# Shaping an antibody against a lactose-specific IIa protein

A glutamate ringed by antibody loops marks a helical site on the target, the lactose-specific IIa component of the PTS system from Clostridium thermobutyricum. All structures and outcomes here are computed, not measured.

Target sequence: MEEVILNLMAHSGEAKSYAMEAINASKNNRFEKSEYLLQKANEELAYAQLSQSTLMQNEKNDSSLKISLLSVQAQDQLMTSMFLIDVAKELISLYLKIN

Starting antibody Fv: VH: QVQLVQSGSELKKPGASVKVSCKASEYPFALLILNWVKQAPGQGFEWMGWIIASQGLPTYAQGFTGRFVFSLDTSVSTAYLQISSLKAEDTATYYCANQQDHAIQYWGQGTTVTVSS VL: DVVMTQTPPSLPVNPGEPASISCRSSQSLLDDRGKIELHWYLQKPGQSPQLLIYKVSNRASGVPDRFSGSGSGTDFTLKISWVEAEDVGVYFCSQRLDRHITFGGGTKLEIK

The two are predicted to dock like this:
Amino acid sequence: MEEVILNLMAHSGEAKSYAMEAINASKNNRFEKSEYLLQKANEELAYAQLSQSTLMQNEKNDSSLKISLLSVQAQDQLMTSMFLIDVAKELISLYLKIN
Amino acid sequence: QVQLVQSGSELKKPGASVKVSCKASEYPFALLILNWVKQAPGQGFEWMGWIIASQGLPTYAQGFTGRFVFSLDTSVSTAYLQISSLKAEDTATYYCANQQDHAIQYWGQGTTVTVSS
Amino acid sequence: DVVMTQTPPSLPVNPGEPASISCRSSQSLLDDRGKIELHWYLQKPGQSPQLLIYKVSNRASGVPDRFSGSGSGTDFTLKISWVEAEDVGVYFCSQRLDRHITFGGGTKLEIK
């Protein structure tokens, strides 16, 4: 259980990091690198979503499980990573247009 | 462990289209990172790209951006590779494969497409 | 794209003897985070590929410890400490740096 939550947080963090690197690469006109970094961000997001699915299944199978502050924080990290990736896509598109 | 079962072999004429299916089981379909890989007869592998099922985001390798389309049907847990305007050079075995742990790990059995006049 | 050169293209080996397969990349596979995505696959006759080694040296689940991977930069090696009859097939390396995935040309391992 704790391992699943830690994986969710770790993959969410990696997704955010790759998304920021993708934005930065596009600012420097490195658009092939930016596309690759965004692919890596989406890959990490998929791993985080797999961890979330595992967490949700465990809670469904064990009705005695309680929501912990750590699990809420992990879900928040996932949601923020999804948002950042969406913003990164828009920013990269903008940089493409102004060059 | 994901199980990937592909559609059967196809014999096609140049100019036709083919749609290869890849049905997934034993794994949440929406979480698949599905890669498509081409192996021409007697040759090595050529990565065609991938599609992330949860995001519906196809990425195509260079050389596979035109006549090749990755798609999904979540209602039947199936991914598709469509190849239009078939050429003799498209004769190959096509694999779908799930990516885990940063590597392409679990492969379907392959679908052989033969294009001959 | 990064070109992967595999040697030898054919490798006849007696059962019980060691085998070594080399992959060389056209550029360093070390990414900005100090990681290398270099993987090894075996395709047995009539079968789809199976993952043997991922990230240079990590054995995939169920792979015997007679298989080992090593290397850095541009030069990578798959070693089989003793060859068994079931090891027959074509071995491929693959890489992912800042670009698309590319594969080596393959090494056909055969029993003498």
């Amino acid at each position: 259980m704790e391992e699943v939550i830690l994986n969710l947080m770790a993959h969410s963090g990696e997704a955010k990091s790759y998304a920021m690197e993708a934005i930065n690469a596009s600012k420097n006109n490195r658009f092939e690198k930016s596309e690759y970094l965004l692919q890596k961000a989406n890959e990490e997001l998929a791993y985080a979503q797999l961890s979330q699915s595992t967490l949700m299944q465990n809670e469904k199978n064990d009705s005695s499980l309680k929501i912990s502050l750590l699990s809420v924080q992990a879900q928040d990290q996932l949601m923020t990573s999804m948002f950042l990736i969406d913003v990164a896509k828009e920013l990269i598109s903008l940089y493409l247009k102004i060059n | 462990q994901v199980q990937l079962v592909q559609s059967g072999s196809e014999l096609k004429k140049p100019g036709a289209s083919v749609k290869v299916s890849c049905k997934a089981s034993e794994y949440p379909f929406a979480l698949l990172i599905l890669n498509w890989v081409k192996q021409a007869p007697g040759q090595g592998f050529e990565w065609m790209g991938w599609i992330i099922a949860s995001q519906g985001l196809p990425t195509y390798a260079q050389g596979f951006t035109g006549r090749f389309v990755f798609s999904l049907d979540t209602s039947v847990s199936t991914a598709y590779l469509q190849i239009s305007s078939l050429k003799a050079e498209d004769t190959a075995t096509y694999y779908c494969a799930n990516q885990q742990d940063h590597a392409i790990q679990y492969w379907g059995q392959g679908t052989t497409v033969t294009v001959s006049s | 794209d990064v070109v992967m050169t595999q040697t030898p293209p054919s490798l006849p080996v007696n059962p019980g003897e060691p085998a070594s397969i080399s992959c060389r990349s056209s550029q360093s596979l070390l990414d900005d985070r100090g990681k290398i995505e270099l993987h090894w696959y075996l395709q047995k006759p009539g079968q789809s590929p199976q993952l043997l080694i991922y990230k240079v040296s990590n054995r995939a689940s169920g792979v015997p410890d007679r298989f080992s991977g090593s290397g850095s930069g541009t030069d990578f090696t798959l070693k089989i400490s003793w060859v068994e009859a079931e090891d027959v097939g074509v071995y491929f390396c693959s890489q992912r740096l800042d670009r698309h995935i590319t594969f080596g040309g393959g090494t056909k391992l055969e029993i003498k």

Numbering is sequential along each chain. That glutamate, target Glu43, lies near Tyr47 and Leu50, while Glu14, Tyr18 and Glu21 form another target patch. Each variant is compared with the parent sequence, the best design so far.

## Variant 1

Light-chain Arg33 forms salt bridges with target Glu14 and Glu21, light-chain Asp32 grazes target Lys33, and light-chain Leu97 makes a backbone hydrogen bond to target Tyr36. What do Asp32His, Arg33Tyr and Leu97Ile do together?

Result: They are predicted to diminish binding sharply. No reliable pose emerges, so the cause is uncertain.

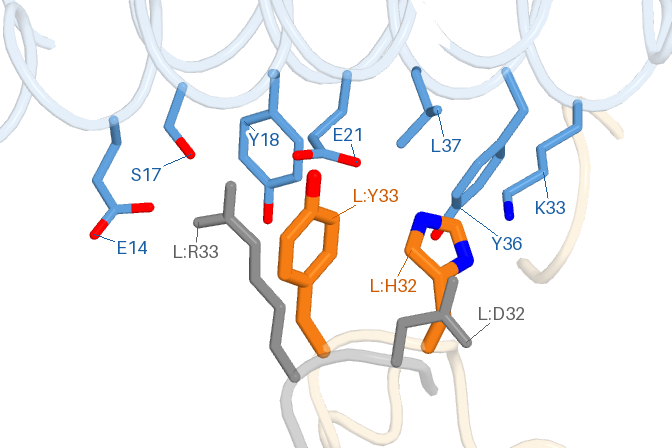
Light-chain Arg33Tyr and Asp32His (old side chains gray, new orange) appear with target Glu14, Tyr18, Glu21 and Lys33 (blue). The close-ups each come from a single predicted structure, whose polar contacts are dashed; a bond that most other predictions lack is treated as absent in the text.

## Variant 2

Heavy-chain Leu57, in CDR-H2, brushes target Asn42. Does Leu57Tyr matter?

Result: Predicted binding holds steady. The tyrosine finds no lasting partner, suggesting a peripheral position, although light-chain Arg99 gains a salt bridge to target Glu32.

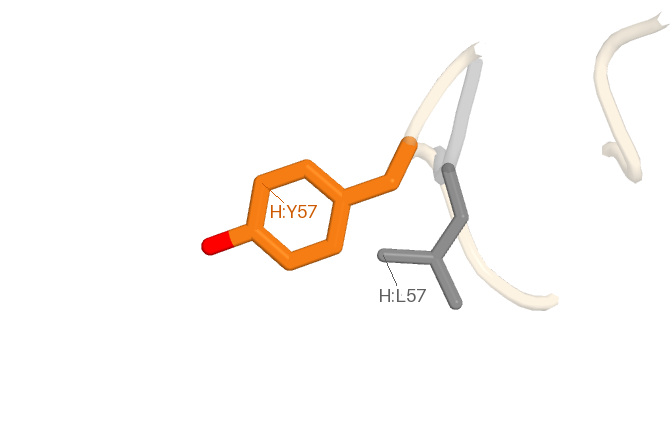
Heavy-chain Leu57Tyr is shown with the old binder overlaid on the new pose.

## Variant 3

Heavy-chain Leu31, in CDR-H1, rests against target Gln49 and Leu50. How does Leu31Arg fare?

Result: Modelled binding is about the same. Arginine keeps both contacts and reaches target Ser53, its aliphatic stem probably standing in for leucine.

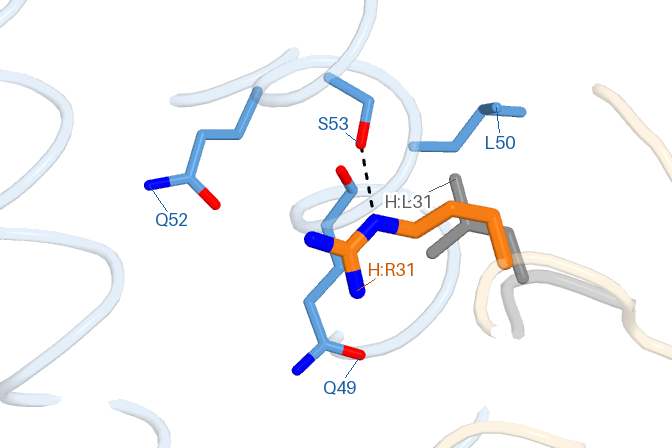
Heavy-chain Leu31Arg appears with target Gln49, Leu50 and Ser53.

## Variant 4

Heavy-chain Asp101, in CDR-H3, skims target Tyr47. What follows from Asp101Asn?

Result: Little change in binding is predicted. Asparagine gains a backbone hydrogen bond to Tyr47, perhaps offset by heavy-chain Ile33 losing its contact with that residue.

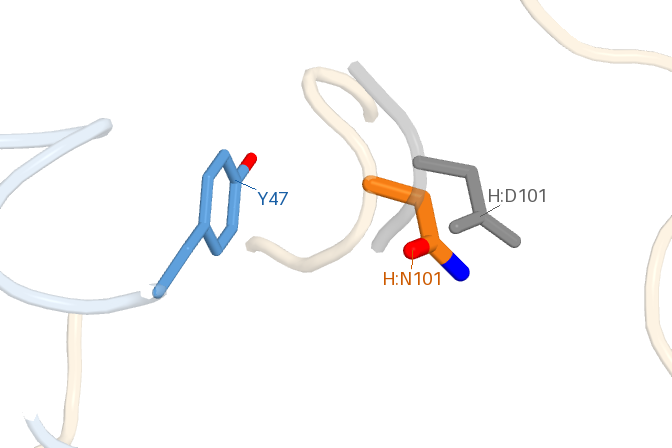
Heavy-chain Asp101Asn appears with target Tyr47.

## Variant 5

What happens when heavy-chain Leu31Gly removes the side chain lying against target Gln49 and Leu50?

Result: The substitution is predicted to boost binding and enters the parent sequence. Glycine only grazes target Ala46 and Leu50, but heavy-chain Pro28 now meets target Leu50 and Ser53. Less bulk may let CDR-H1 settle against the helix.

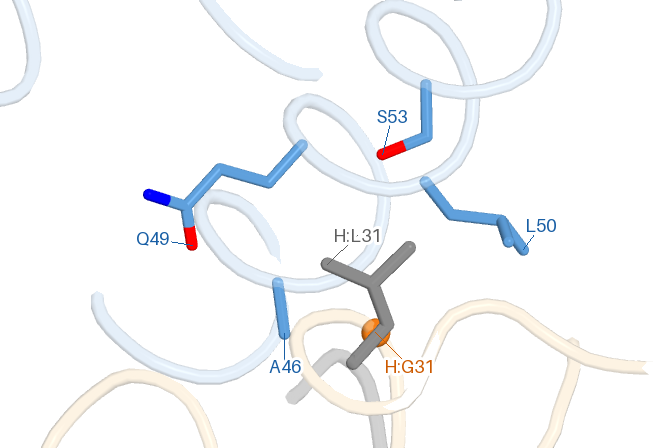
Heavy-chain Leu31Gly appears with target Ala46, Gln49, Leu50 and Ser53.

## Variant 6

Besides its salt bridges, light-chain Arg33 in CDR-L1 hydrogen-bonds to target Ser17 and lies against Tyr18. What does Arg33Leu do?

Result: It is predicted to diminish binding. Leucine retains only the Tyr18 contact, so hydrophobic packing apparently cannot replace the polar network.

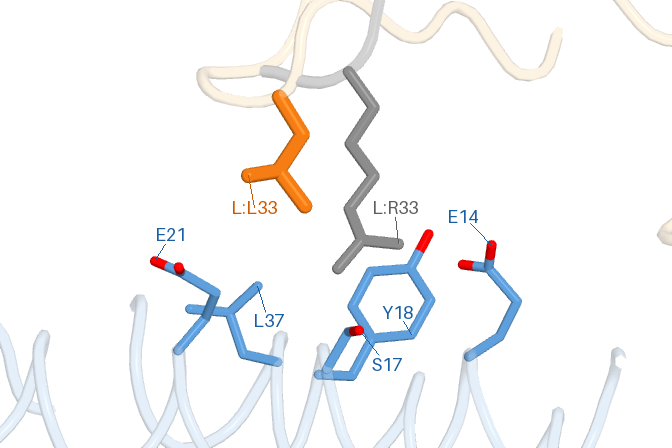
Light-chain Arg33Leu appears with target Glu14, Ser17, Tyr18 and Glu21.

## Variant 7

Light-chain Arg96, in CDR-L3, pairs with target Glu43 but sits near the positive target Lys40. What if Arg96Glu reverses its charge?

Result: Predicted binding barely moves. The glutamate faces like-charged Glu43, which also loses its hydrogen bond from heavy-chain Gln99. New packing by heavy-chain Tyr27, Ile52 and Gln100 may compensate.

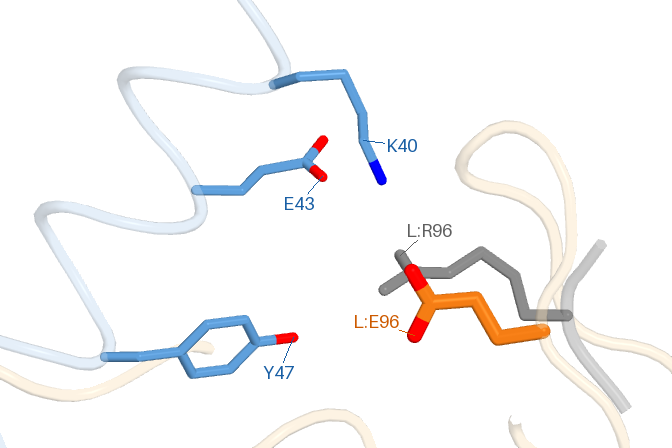
Light-chain Arg96Glu appears with target Lys40, Glu43 and Tyr47, the old binder overlaid on the new pose.

## Variant 8

Heavy-chain Gln99, in CDR-H3, hydrogen-bonds to target Glu43 and Tyr47. How does Gln99Tyr compare?

Result: Binding is predicted to diminish. Tyrosine makes neither bond, and heavy-chain His102 loses its contacts with target Glu44 and Tyr47. The larger ring probably displaces the loop.

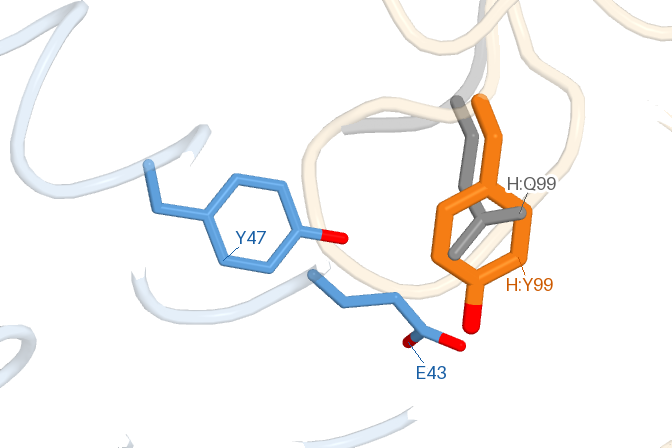
Heavy-chain Gln99Tyr appears with target Glu43 and Tyr47.

## Variant 9

Heavy-chain Pro28 meets target Leu50 and Ser53, heavy-chain Gly31 grazes the helix, and heavy-chain His102 engages target Glu44 and Tyr47. What comes of combining Pro28His, Gly31Asn and His102Gln?

Result: The combination is predicted to diminish binding. Heavy-chain His28 keeps proline's contacts, and Asn31 hydrogen-bonds to target Ser53 and the Gln49 backbone. Heavy-chain Gln102 loses the Glu44 bond and Tyr47 packing, a plausible cost, though no substitution is isolated.

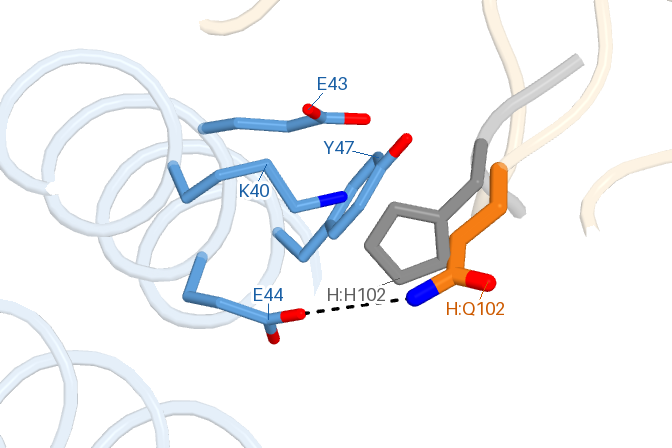
Heavy-chain His102Gln appears with target Glu43, Glu44 and Tyr47.

## Variant 10

Light-chain Arg33 bridges target Glu14 and Glu21. What is the effect of Arg33Glu?

Result: Diminished binding is predicted. Glutamate contacts and hydrogen-bonds to target Tyr18, but loses the salt bridges and is probably repelled by nearby Glu21.

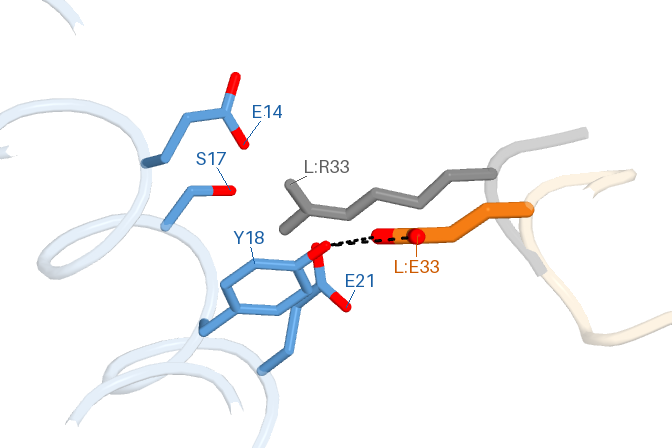
Light-chain Arg33Glu appears with target Glu14, Tyr18 and Glu21.

## Variant 11

Light-chain Asp98, in CDR-L3, brushes target Tyr36. Does Asp98Thr matter?

Result: It is predicted to boost binding and joins the parent sequence. Threonine still hardly reaches Tyr36, so the benefit may be indirect. New hydrogen bonds link heavy-chain Gln55 to the target Asn42 backbone and light-chain Arg96 to target Gln39, although others to target Tyr36 and Tyr47 disappear.

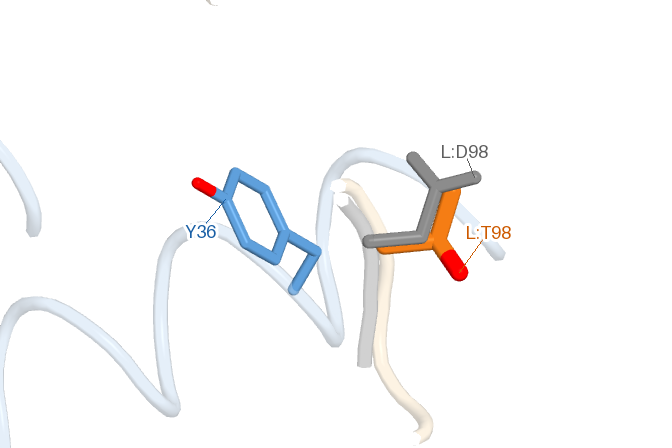
Light-chain Asp98Thr appears with target Tyr36.

## Variant 12

Light-chain Arg33 still spans target Glu14, Ser17, Tyr18 and Glu21. How does Arg33Met fare?

Result: Methionine is predicted to diminish binding greatly. Long but uncharged, it keeps only the Tyr18 contact. Light-chain Lys35 picks up a salt bridge to Glu14, apparently too little to compensate.

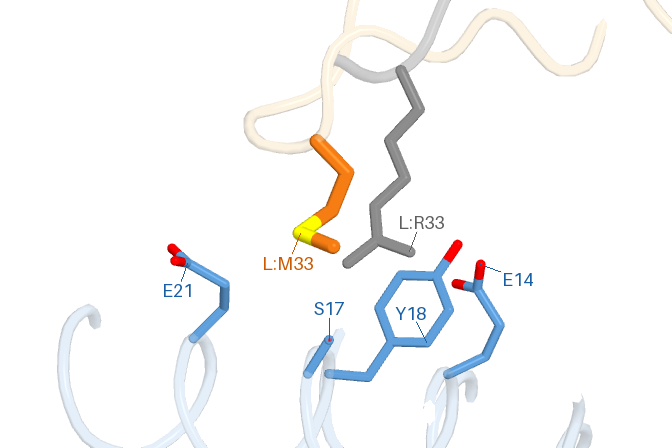
Light-chain Arg33Met appears with target Glu14, Tyr18 and Glu21.

## Variant 13

Heavy-chain Leu57 skims target Lys89, heavy-chain His102 contacts target Tyr47, and light-chain Arg96 engages target Gln39 and Glu43. What do heavy-chain Leu57Lys and His102Tyr do alongside light-chain Arg96Tyr?

Result: Together they are predicted to diminish binding. The lysine finds no steady partner, while heavy-chain Tyr102 spreads across target Lys40, Glu43, Glu44 and Tyr47. Light-chain Tyr96 trades the Glu43 salt bridge for a hydrogen bond, and light-chain Glu37 loses its bridge to Lys40. Lost charge pairs may outweigh added packing, but the substitutions cannot be judged separately.

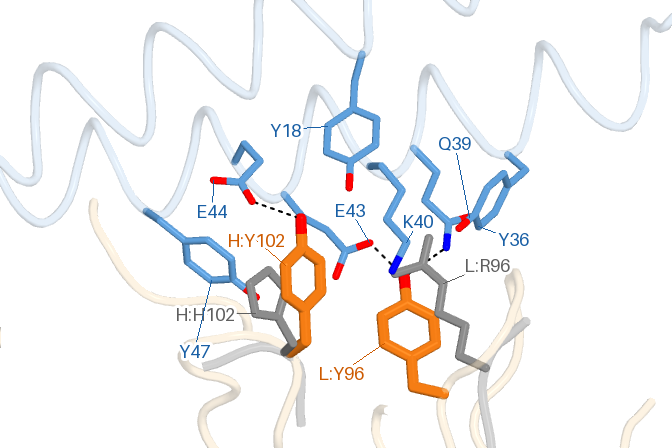
Heavy-chain His102Tyr and light-chain Arg96Tyr appear with target Gln39, Lys40, Glu43, Glu44 and Tyr47.

## Variant 14

Light-chain Arg96 links target Gln39 and Glu43. What follows from Arg96Lys?

Result: Binding is predicted to diminish steeply. Lysine keeps the salt bridge but loses the Gln39 hydrogen bond, and heavy-chain Gln55 loses its bond to target Asn42. Both bonds arrived with light-chain Asp98Thr, which may explain why the earlier parent sequence tolerates even glutamate here.

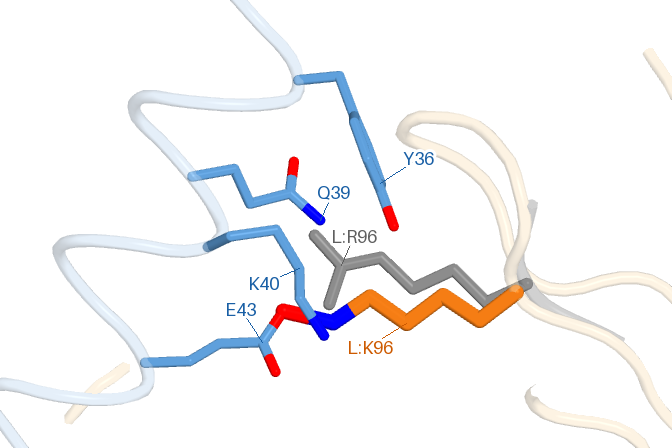
Light-chain Arg96Lys appears with target Gln39, Lys40 and Glu43.

## Variant 15

Light-chain Leu97, in CDR-L3, now only grazes target Tyr36. What does Leu97His do?

Result: Predicted binding stays level. Histidine touches Tyr36 just as lightly, suggesting that this side chain contributes little.

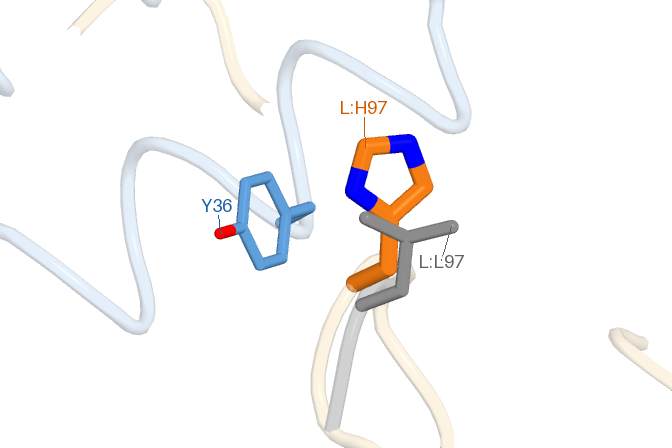
Light-chain Leu97His appears with target Tyr36.

## Variant 16

Heavy-chain Gln100 brushes target Tyr47, heavy-chain His102 rests against it, and light-chain Leu97 skims target Tyr36. How do heavy-chain Gln100Glu and His102Tyr fare with light-chain Leu97His?

Result: The set is predicted to boost binding, and all three enter the parent sequence. Heavy-chain Glu100 and light-chain His97 remain marginal contacts. Heavy-chain Tyr102 keeps the Tyr47 contacts, covers target Glu43 and Glu44, and hydrogen-bonds to Glu44. Its larger ring and hydroxyl plausibly help, but it is not tested alone.

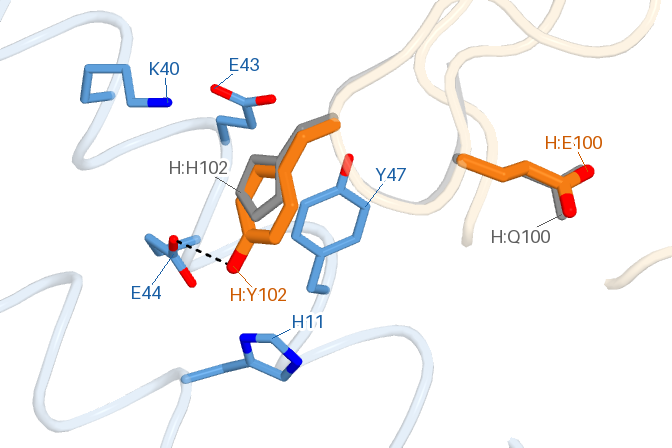
Heavy-chain His102Tyr and Gln100Glu appear with target Glu43, Glu44 and Tyr47.

## Variant 17

Light-chain His100, in CDR-L3, has no lasting target contact. Does His100Asn matter?

Result: Computed binding is essentially unchanged. Asparagine likewise finds no partner, probably explaining the tolerance, although light-chain Arg99 loses its packing against target Tyr36.

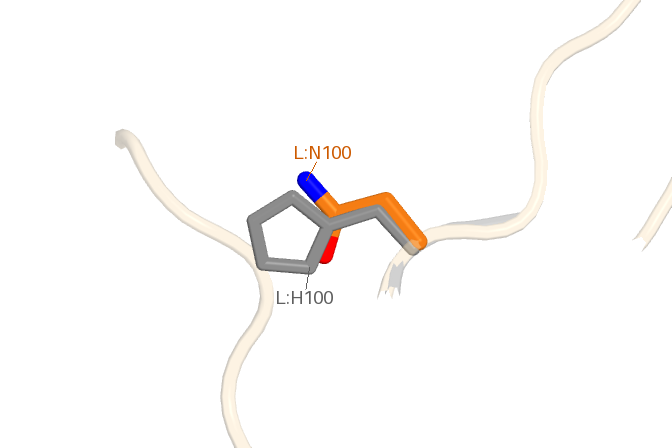
Light-chain His100Asn is shown in close-up.

## Variant 18

Light-chain Thr98 lightly touches target Tyr36. How does Thr98Ile compare?

Result: Isoleucine is predicted to diminish binding. It grazes target Glu32 and Tyr36, while light-chain Arg96 loses its bond to target Gln39 and heavy-chain Tyr102 its contact with target Glu43. The bulkier, nonpolar side chain may shift CDR-L3.

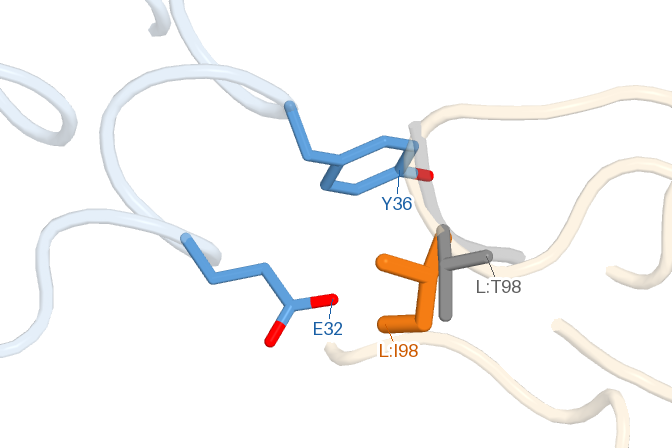
Light-chain Thr98Ile appears with target Glu32 and Tyr36.

## The best design

Variant 16 is best overall, with far better predicted binding than the start. It carries heavy-chain Leu31Gly, Gln100Glu and His102Tyr, plus light-chain Leu97His and Asp98Thr.

Final sequence: VH: QVQLVQSGSELKKPGASVKVSCKASEYPFAGLILNWVKQAPGQGFEWMGWIIASQGLPTYAQGFTGRFVFSLDTSVSTAYLQISSLKAEDTATYYCANQEDYAIQYWGQGTTVTVSS VL: DVVMTQTPPSLPVNPGEPASISCRSSQSLLDDRGKIELHWYLQKPGQSPQLLIYKVSNRASGVPDRFSGSGSGTDFTLKISWVEAEDVGVYFCSQRHTRHITFGGGTKLEIK

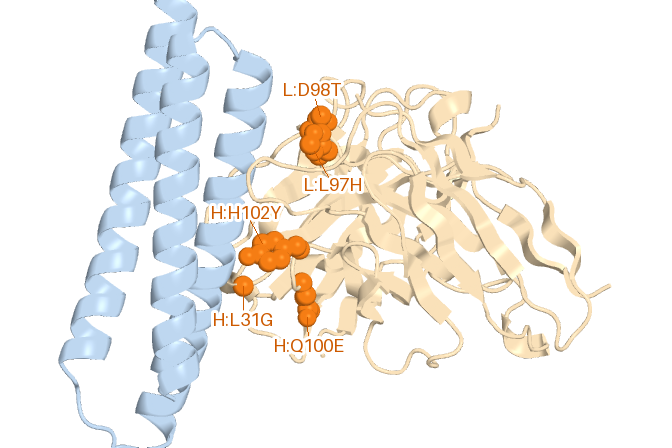
The final complex shows the target in pale blue, the binder in pale orange and the changed side chains as orange spheres.

## What this target wants

The predictions most consistently favor arginine at light-chain 33, pairing with target Glu14 and Glu21 while lying against Tyr18. Around target Glu43 and Tyr47, they favor light-chain Arg96, a hydrogen-bonding heavy-chain Gln99 and, in combination with other substitutions, an aromatic heavy-chain Tyr102. At the edges they favor small residues, glycine at heavy-chain 31 and threonine at light-chain 98, which seem to help their neighbors engage.

They argue against neutral or acidic replacements at light-chain 33, a bulky ring at heavy-chain 99, isoleucine at light-chain 98, and lysine at light-chain 96, where keeping the charge alone appears insufficient.